# Refining a Nanobody Against a Phage Tail Assembly Chaperone: A Residue-by-Residue Study

## The starting design and how it sits

The target is a phage tail assembly chaperone protein from Pseudomonadota, and the binder is a nanobody of 113 residues. Both are numbered sequentially along the chains shown, so the nanobody numbers follow no antibody scheme.

Target sequence: MTMTIKLREPVQINGATVGVLHLRRPKVRDLEAIDKVAGETAKTVALIANLAEWTPDQVRELDAADFAAASKAVAEMLGNG

Starting binder sequence: DVQLQASGGGSVQAGGSLRLSCVASQNISRLILYGWYRQVPGSQRERVALIMSAAIIYAGSVEGRFTISRDNAKNSIYLQMNNLKPEDSAVYYCRAQGLGVYWGQGTQVTVSS

In silico complex, binder last:
Amino acid sequence: MTMTIKLREPVQINGATVGVLHLRRPKVRDLEAIDKVAGETAKTVALIANLAEWTPDQVRELDAADFAAASKAVAEMLGNG
Amino acid sequence: DVQLQASGGGSVQAGGSLRLSCVASQNISRLILYGWYRQVPGSQRERVALIMSAAIIYAGSVEGRFTISRDNAKNSIYLQMNNLKPEDSAVYYCRAQGLGVYWGQGTQVTVSS
Repeated sequence: MTMTIKLREPVQINGATVGVLHLRRPKVRDLEAIDKVAGETAKTVALIANLAEWTPDQVRELDAADFAAASKAVAEMLGNG
Repeated sequence: DVQLQASGGGSVQAGGSLRLSCVASQNISRLILYGWYRQVPGSQRERVALIMSAAIIYAGSVEGRFTISRDNAKNSIYLQMNNLKPEDSAVYYCRAQGLGVYWGQGTQVTVSS
């Protein structure tokens, strides 16, 4: 099941305006991919990028409040266990 | 692999405060999500607070009274518990997650009327 976040501040991705972030549930391979990334924020950026199928640089363009909302959604998905 | 040591529990009167600490035995640079959970005998363990980077989530029953925080230099996670109520009495467990999930042993919190 995916989570959908309506962005307060849409972002430009390859010339298109994107107003919605879709996050799939994390798989083990997503956690493996970020295992060696240094820093909690950098890990979070990389994880969101994988789940949204965005690049990390595209995630870095999110409004800070939208990044916080995406991070909270991921924490909910990981923390329900 | 990673071991978590929780401490800071104890007995306190309603309205009082306690601060729980959770220290990782090894480098936690591979971890992304930290939390505190609690359990009353006969019930399932319930989520109290989570922290991941800048994102923090609280259970509704503790919001405004409890604060989760981290000190990366000390490999520690904290739970500041203010305005404690008898219904907060439980065994509190810290949890950390990266590729694997790690639990601390519990620390008892008892709040008397």

The nanobody sits against a helical surface of the target. Its first CDR places Ile32 on Lys43 and Leu33 on Ala75 and Leu78. In the second CDR, Met52 rests on Ser71, Val74 and Ala75, Ser53 hydrogen-bonds to Thr41, and Ile57 covers Lys72, Ala75 and Glu76. Leu99, in the third CDR, lies against Leu31 and Glu32. The framework adds polar contacts: Arg47 pairs with Glu76, and Arg70 with Glu40. The target site thus mixes greasy patches with several acidic residues.

Every structure and every outcome below was computed; none was measured. Each trial altered the baseline, the best design so far, and a variant became the new baseline only if it was predicted to bind better.

## Trial 1: L33I + S53E

Two CDR residues were replaced. Leu33 lay against Ala75 and Leu78 of the target, while Ser53 hydrogen-bonded to Thr41 and touched Thr44. The L33I + S53E variant's engagement with the target likely faded, so the baseline stayed as it was. Ile33 kept both of its predecessor's contacts. Glu53 kept the bond to Thr41 and reached Thr44 and Phe67, but it also came close to Glu40. Repulsion between these two acids may explain the loss, though the pair was not separated.

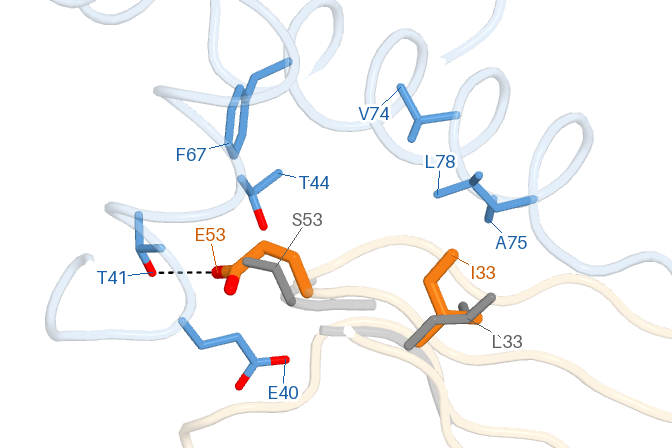
Close-up of L33I + S53E, with the old side chains in gray, the new ones in orange, and target residues Glu40, Thr41, Thr44, Phe67, Val74, Ala75 and Leu78 in blue. The close-ups each come from a single predicted structure, whose polar contacts are dashed; the text follows the consensus of the predictions, so the two can differ.

## Trial 2: Y34K

Tyr34, in the first CDR, made only slight contact with the target's Glu40. For binding to the target, Y34K was predicted to be beneficial, and the variant became the new baseline. Lys34 formed a salt bridge with Glu40, and Leu99 gained contact with Asp35, while Ile57 lost its touch on Ala75. The likely reason is charge: a basic side chain suits an acidic partner better than a neutral ring does.

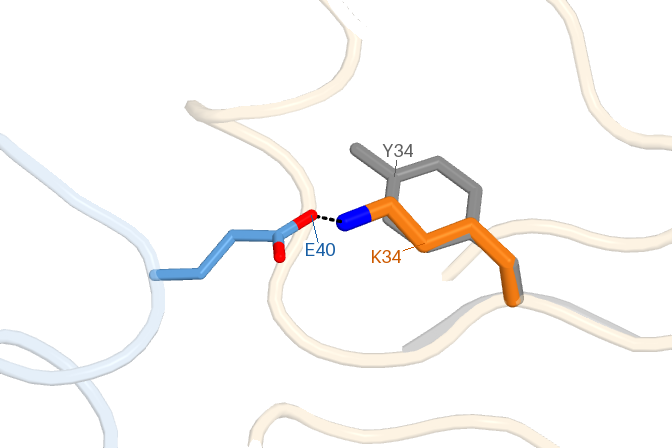
Close-up of Y34K beside target residue Glu40.

## Trial 3: L33W + I57Y

This trial put aromatic rings at two nonpolar positions. Leu33 lay against Ala75 and Leu78, and Ile57 against Lys72 and Glu76. In the L33W + I57Y variant, predicted recognition of the target was far poorer than in the baseline, which was kept. The model gave no reliable placement for either new residue, so there are no contacts to interpret. The bulk of the rings may have been too much for the site, but the trial cannot say which one mattered.

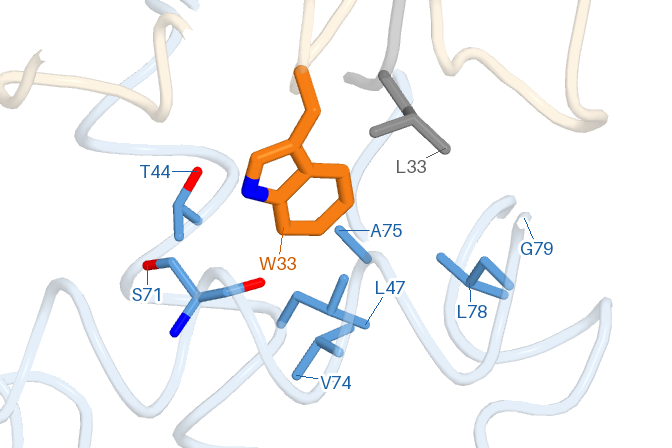
Close-up of L33W, with target residues Thr44, Leu47, Ser71, Val74, Ala75, Leu78 and Gly79.

## Trial 4: L50V

Leu50, at the start of the second CDR, only grazed Ala75 and Gly79 of the target. L50V — call: worse, as a prediction, and the baseline was unchanged. Val50 had no lasting contact with the target. Nearby, Arg47 lost its hydrogen bond to Asn80 and Arg95 lost its bond to the backbone of Leu78, although Ile57 regained Ala75. The shorter side chain probably filled the space less well.

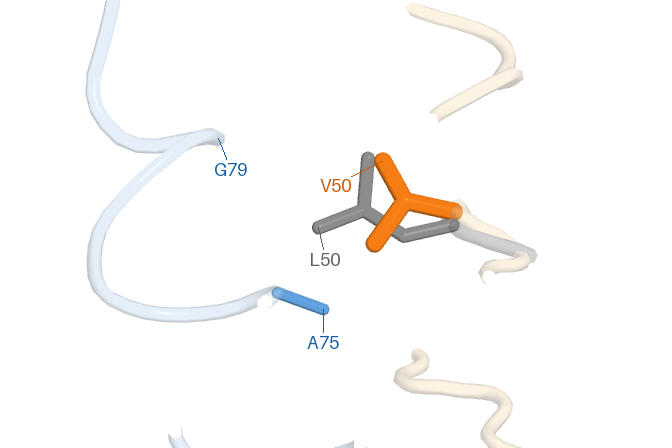
Close-up of L50V, with target residues Ala75 and Gly79.

## Trial 5: R30D

Arg30, in the first CDR, formed a salt bridge with the target's Asp35. Here its charge was reversed. The R30D variant's engagement with the target likely remained steady, and the baseline was retained. Asp30 made only a faint contact with Lys43, and Leu99 drew away from Asp35, while Ile57 regained Ala75 and Gln97 reached Leu78. The lost salt bridge apparently contributed little, or the gains elsewhere offset it.

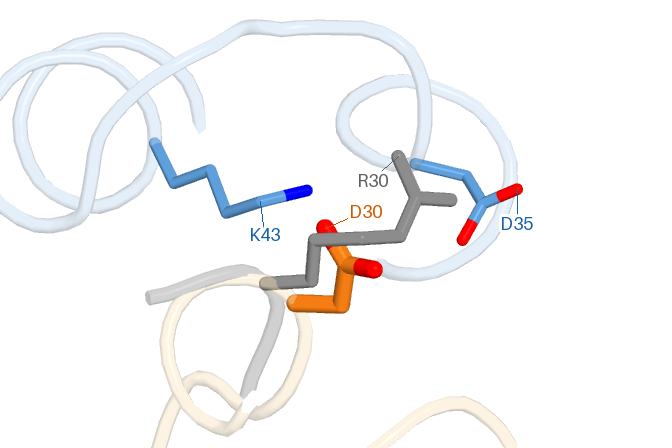
Close-up of R30D, with target residues Asp35 and Lys43.

## Trial 6: L50F + L99F

Two leucines became phenylalanines. Leu50 grazed Ala75 and Gly79, and Leu99 contacted Leu31, Glu32 and Asp35. For binding to the target, L50F + L99F was predicted to be strongly detrimental, and the baseline stood. Phe50 settled on Ala75 and Glu76. Phe99 reached Val28 and kept Leu31 and Glu32, but gave up Asp35, and Arg47 lost its bond to Asn80. The new contacts do not account for so large a drop, and the trial does not separate the two replacements.

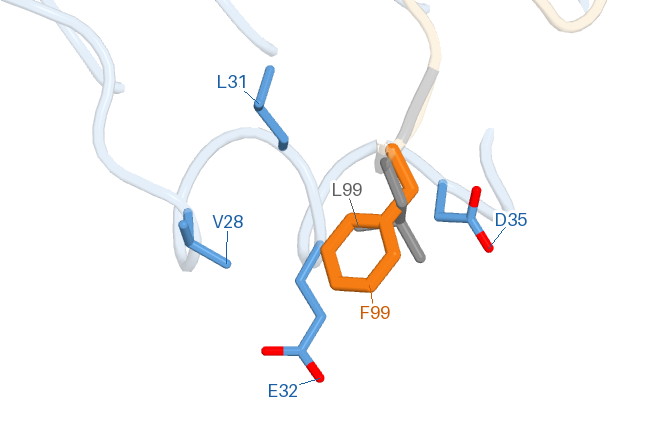
Close-up of L99F, with target residues Val28, Leu31, Glu32 and Asp35.

## Trial 7: R30T + L50F

Arg30, paired with Asp35, became threonine, and Leu50, which grazed Ala75 and Gly79, became phenylalanine. In the R30T + L50F variant, predicted recognition of the target was much poorer than in the baseline, which was carried on. Thr30 scarcely met Lys43, while Phe50 lay against Gly79. Since R30D had cost nothing noticeable, suspicion falls on Phe50, whose ring may be too large here. That remains an inference, because L50F was never tried alone.

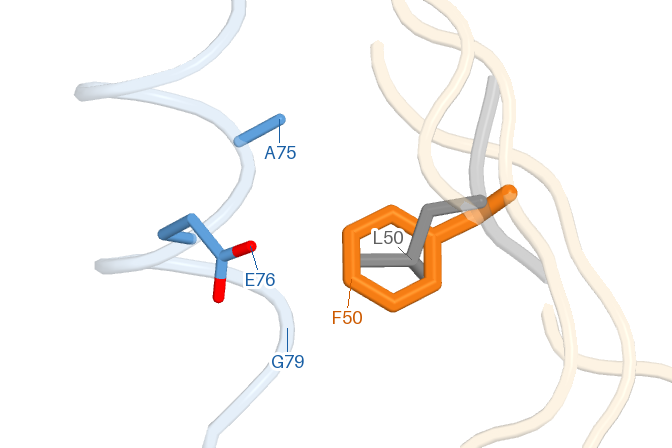
Close-up of L50F, with target residues Ala75, Glu76 and Gly79.

## Trial 8: A54P

Ala54, in the second CDR, had no lasting contact with the target. A54P — call: better, as a prediction, and the variant became the new baseline. Pro54 rested on Phe67. Around it, the backbone of Ser53 formed a hydrogen bond to Thr44, Ile57 regained Ala75, and Ile32 exchanged Leu47 for Ile34. A nonpolar proline beside an aromatic ring is a favorable match and probably helped.

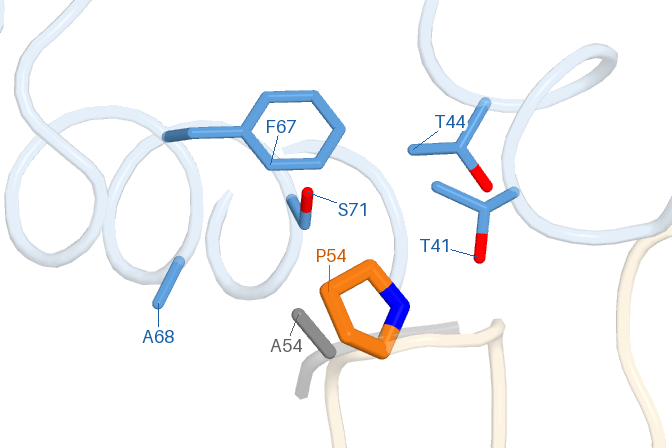
Close-up of A54P, with target residues Thr41, Thr44, Phe67, Ala68 and Ser71.

## Trial 9: S29W

Ser29, in the first CDR, lightly touched Glu40 and Lys43 of the target. The S29W variant's engagement with the target likely remained steady, and the baseline did not change. Trp29 covered Ala38 and Lys43, and Gln97 reached Leu78. Against this, Ile57 lost Ala75 and Leu99 lost Leu31. The new aromatic surface may simply have been offset by those losses.

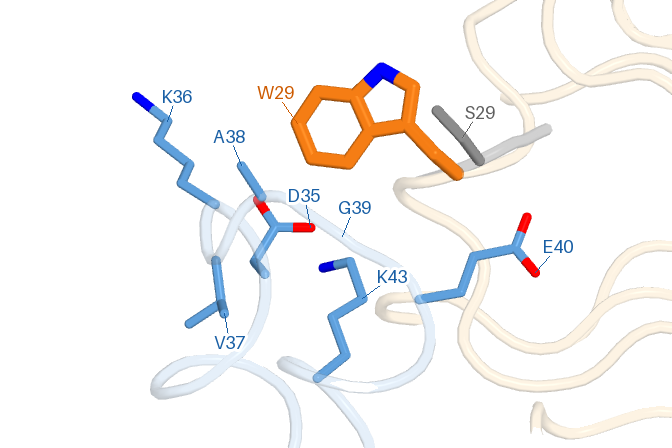
Close-up of S29W, with target residues Asp35, Lys36, Val37, Ala38, Gly39, Glu40 and Lys43.

## Trial 10: L33V

Leu33 still lay against Ala75 and Leu78 of the target. For binding to the target, L33V was predicted to be detrimental, and the baseline was kept. Val33 held on to Leu78 but lost Ala75, and Leu99 lost Asp35. The smaller side chain probably buried less nonpolar surface.

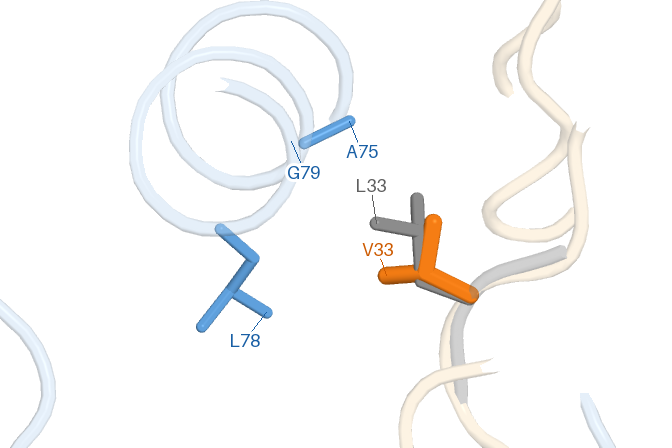
Close-up of L33V, with target residues Ala75, Leu78 and Gly79.

## Trial 11: M52L + L99S

Met52 lay on Ser71, Val74 and Ala75, and Leu99 on Leu31, Glu32 and Asp35. In the M52L + L99S variant, predicted recognition of the target was improved over the baseline, and the variant took its place. Leu52 kept all three contacts and added Thr44. Ser99 kept Glu32 and hydrogen-bonded to Asp35, but let go of Leu31. Ile32 regained Leu47, while Arg30 lost its salt bridge with Asp35. A polar serine plausibly suits the acidic pair better than leucine does, but the credit cannot be divided between the two replacements.

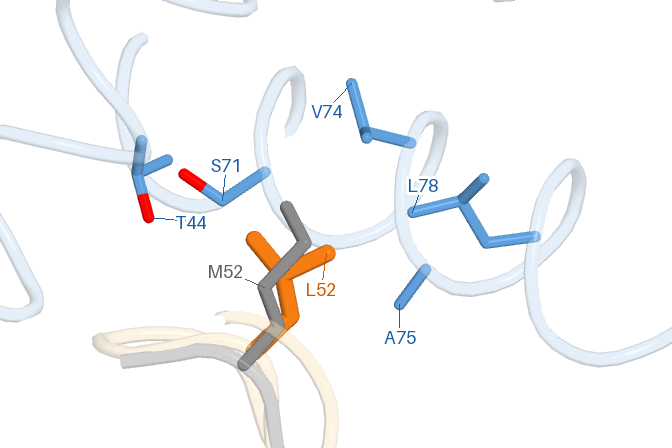
Close-up of M52L, with target residues Thr44, Ser71, Val74, Ala75 and Leu78.

## Trial 12: I57R + R95M

Ile57 covered Lys72, Ala75 and Glu76, and Arg95, in the third CDR, hydrogen-bonded to the backbone of Leu78. I57R + R95M — call: far worse, as a prediction, so the baseline remained. Arg57 gained a salt bridge with Glu76 but lost Ala75, and Met95 made no lasting contact. Methionine cannot replace arginine's hydrogen bond, which may account for part of the damage. The share due to Arg57 is unknown.

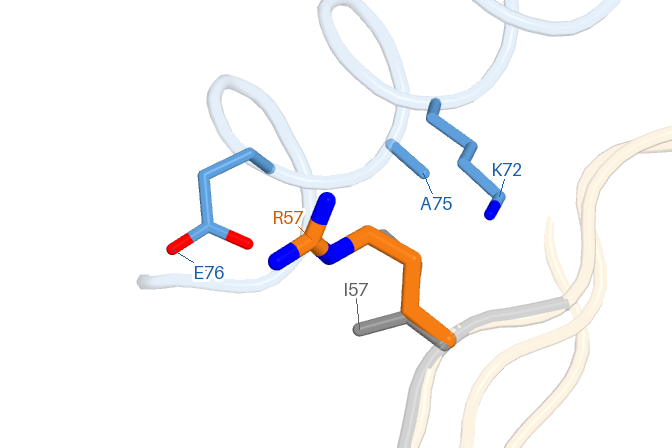
Close-up of I57R, with target residues Lys72, Ala75 and Glu76.

## Trial 13: I57V

Ile57 was replaced on its own, starting from its contacts with Lys72, Ala75 and Glu76. The I57V variant's engagement with the target likely remained steady, and the baseline was retained. Val57 touched only Lys72, and Arg47 lost its salt bridge with Glu76. The contacts alone would suggest a loss; perhaps valine, also nonpolar, preserves enough of the original character.

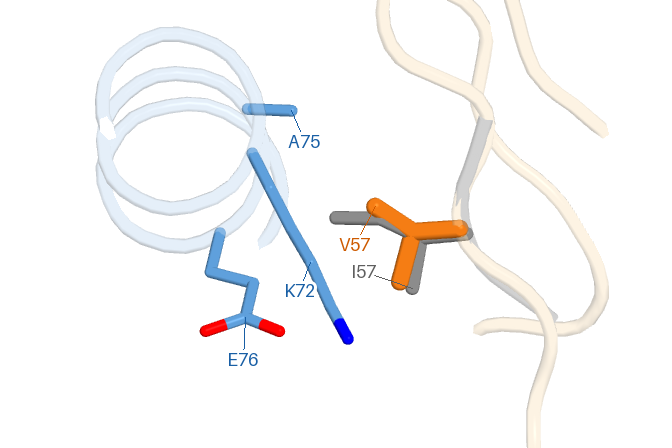
Close-up of I57V, with target residues Lys72, Ala75 and Glu76.

## Trial 14: R30S + I57V

Arg30 now only brushed Lys43, while Ile57 held Lys72, Ala75 and Glu76. For binding to the target, R30S + I57V was predicted to be neutral, and the baseline stayed in place. Ser30 brushed Lys43 just as arginine had. Val57 kept Lys72 and Glu76, and Arg47 again lost its salt bridge. With so little contact at position 30, there was little for the replacement to disturb.

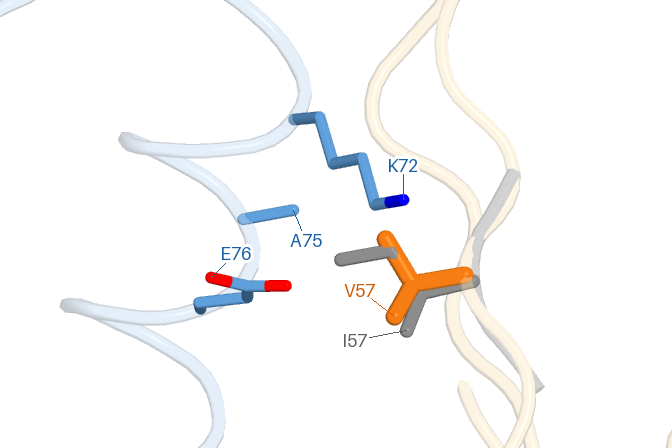
Close-up of I57V from the R30S + I57V variant, with target residues Lys72, Ala75 and Glu76.

## Trial 15: L52K

Leu52 lay among Thr44, Ser71, Val74 and Ala75 of the target. In the L52K variant, predicted recognition of the target was far poorer than in the baseline, which was kept. The model could not place Lys52 reliably, so its contacts are unknown. A charged side chain is probably ill suited to a spot where leucine met largely nonpolar surface.

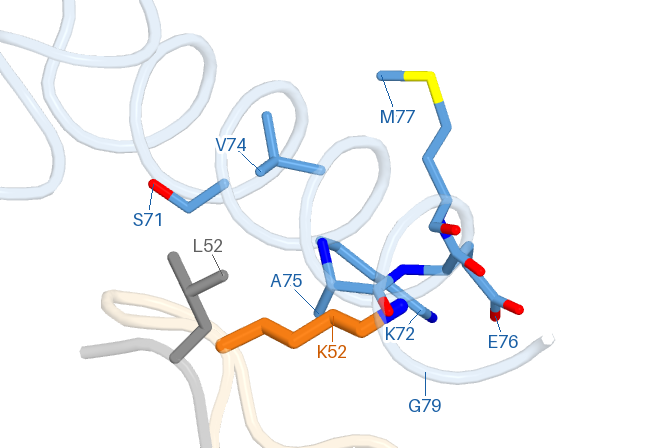
Close-up of L52K, with the variant laid onto the earlier design's pose and target residues Ser71, Lys72, Val74, Ala75, Glu76, Met77 and Gly79.

## Trial 16: S53A

Ser53 hydrogen-bonded to Thr41, and its backbone bonded to Thr44. S53A — call: no difference, as a prediction, and the baseline was unchanged. Ala53 lost the bond to Thr41 but kept the one to Thr44, which does not depend on the side chain. The serine hydroxyl therefore seems to add little.

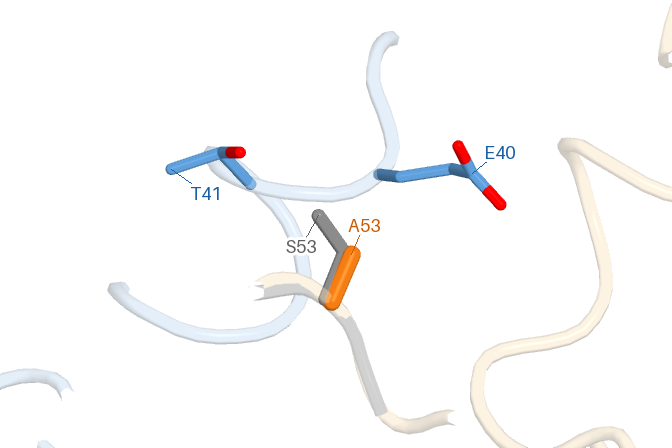
Close-up of S53A, with target residues Glu40 and Thr41.

## Trial 17: I56L + I57V

Ile56 had no lasting contact with the target, whereas Ile57 covered Lys72, Ala75 and Glu76. The I56L + I57V variant's engagement with the target likely remained steady, and the baseline was carried on. Leu56 also made no lasting contact. Val57 kept Lys72 and Glu76, while Arg47 lost its salt bridge with Glu76. Both replacements preserved nonpolar character, which fits the small effect.

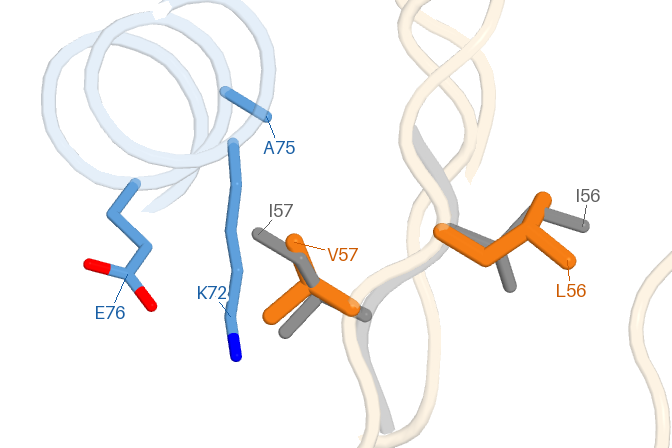
Close-up of I56L + I57V, with target residues Lys72, Ala75 and Glu76.

## Trial 18: S53A + I57V

Ser53 bonded to Thr41 and, through its backbone, to Thr44; Ile57 held Lys72, Ala75 and Glu76. For binding to the target, S53A + I57V was predicted to be neutral, and the baseline stood. Ala53 kept the backbone bond and touched Glu40. Val57 kept Lys72 and Glu76, and Arg47's salt bridge was lost once more. Each replacement had been neutral alone, and together they appeared no more costly.

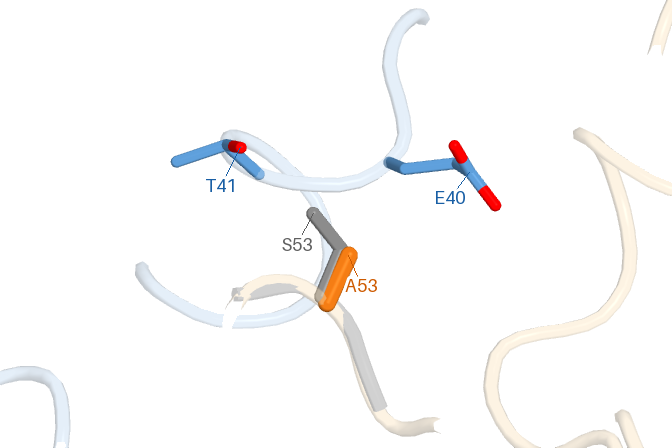
Close-up of S53A from the S53A + I57V variant, with target residues Glu40 and Thr41.

## Trial 19: S29E

Ser29 lightly touched Glu40 and Lys43 of the target. In the S29E variant, predicted recognition of the target was equal to that of the baseline, which was retained. Glu29 lay against Glu40, and Ser53 lost its bond to Thr41. An acid beside an acid might be expected to hurt, and the contacts do not show why it did not.

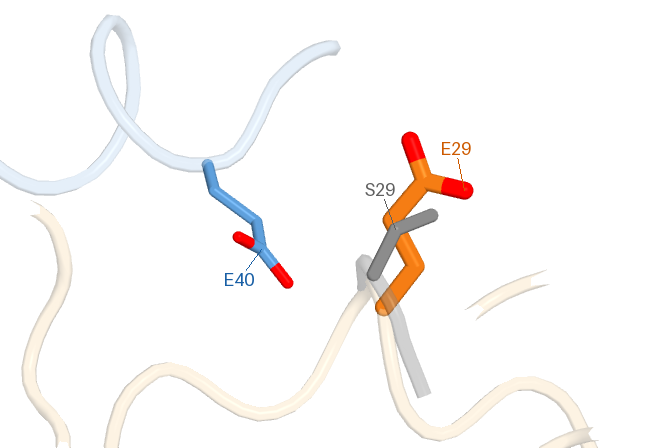
Close-up of S29E beside target residue Glu40.

## The final design

The best design was the baseline set in Trial 11, which carries Y34K, A54P, M52L and L99S. It was predicted to bind far better than the starting design.

Final binder sequence: DVQLQASGGGSVQAGGSLRLSCVASQNISRLILKGWYRQVPGSQRERVALILSPAIIYAGSVEGRFTISRDNAKNSIYLQMNNLKPEDSAVYYCRAQGSGVYWGQGTQVTVSS

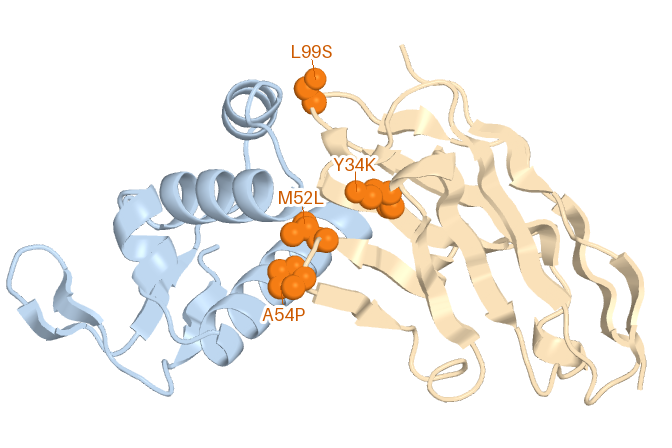
The whole final complex, with the target in pale blue, the binder in pale orange, and the side chains that differ from the start shown as orange spheres.

## What this target wants from a binder

The predictions favor a nonpolar core framed by well-placed polar groups. Leucine at position 33 should meet Ala75 and Leu78: valine was predicted to be worse, and isoleucine and tryptophan appeared only in losing pairs. Position 50 also favors leucine, since valine was worse and both pairs containing phenylalanine were far worse. Position 52 needs a nonpolar side chain against Val74 and Ala75. Leucine served well there, though it arrived together with L99S, and lysine was strongly disfavored.

Around that core, charge and polarity should complement the target. Lysine at 34 answers Glu40, and proline at 54 suits Phe67. Serine at 99 can bond to Asp35, although its separate value is untested. Arginine at 95 is probably worth keeping for its bond to the backbone of Leu78, since both variants that lost that bond were predicted to be worse.

Other positions are more forgiving. Position 57 accepts isoleucine or valine, while tyrosine and arginine appeared there only in pairs that fared far worse. Position 53 tolerates alanine, but glutamate near Glu40 is a risk. Positions 29 and 30 accepted quite different side chains with little predicted effect. The predictions advise against bulky rings or shortened side chains in the core, and against a charge at position 52.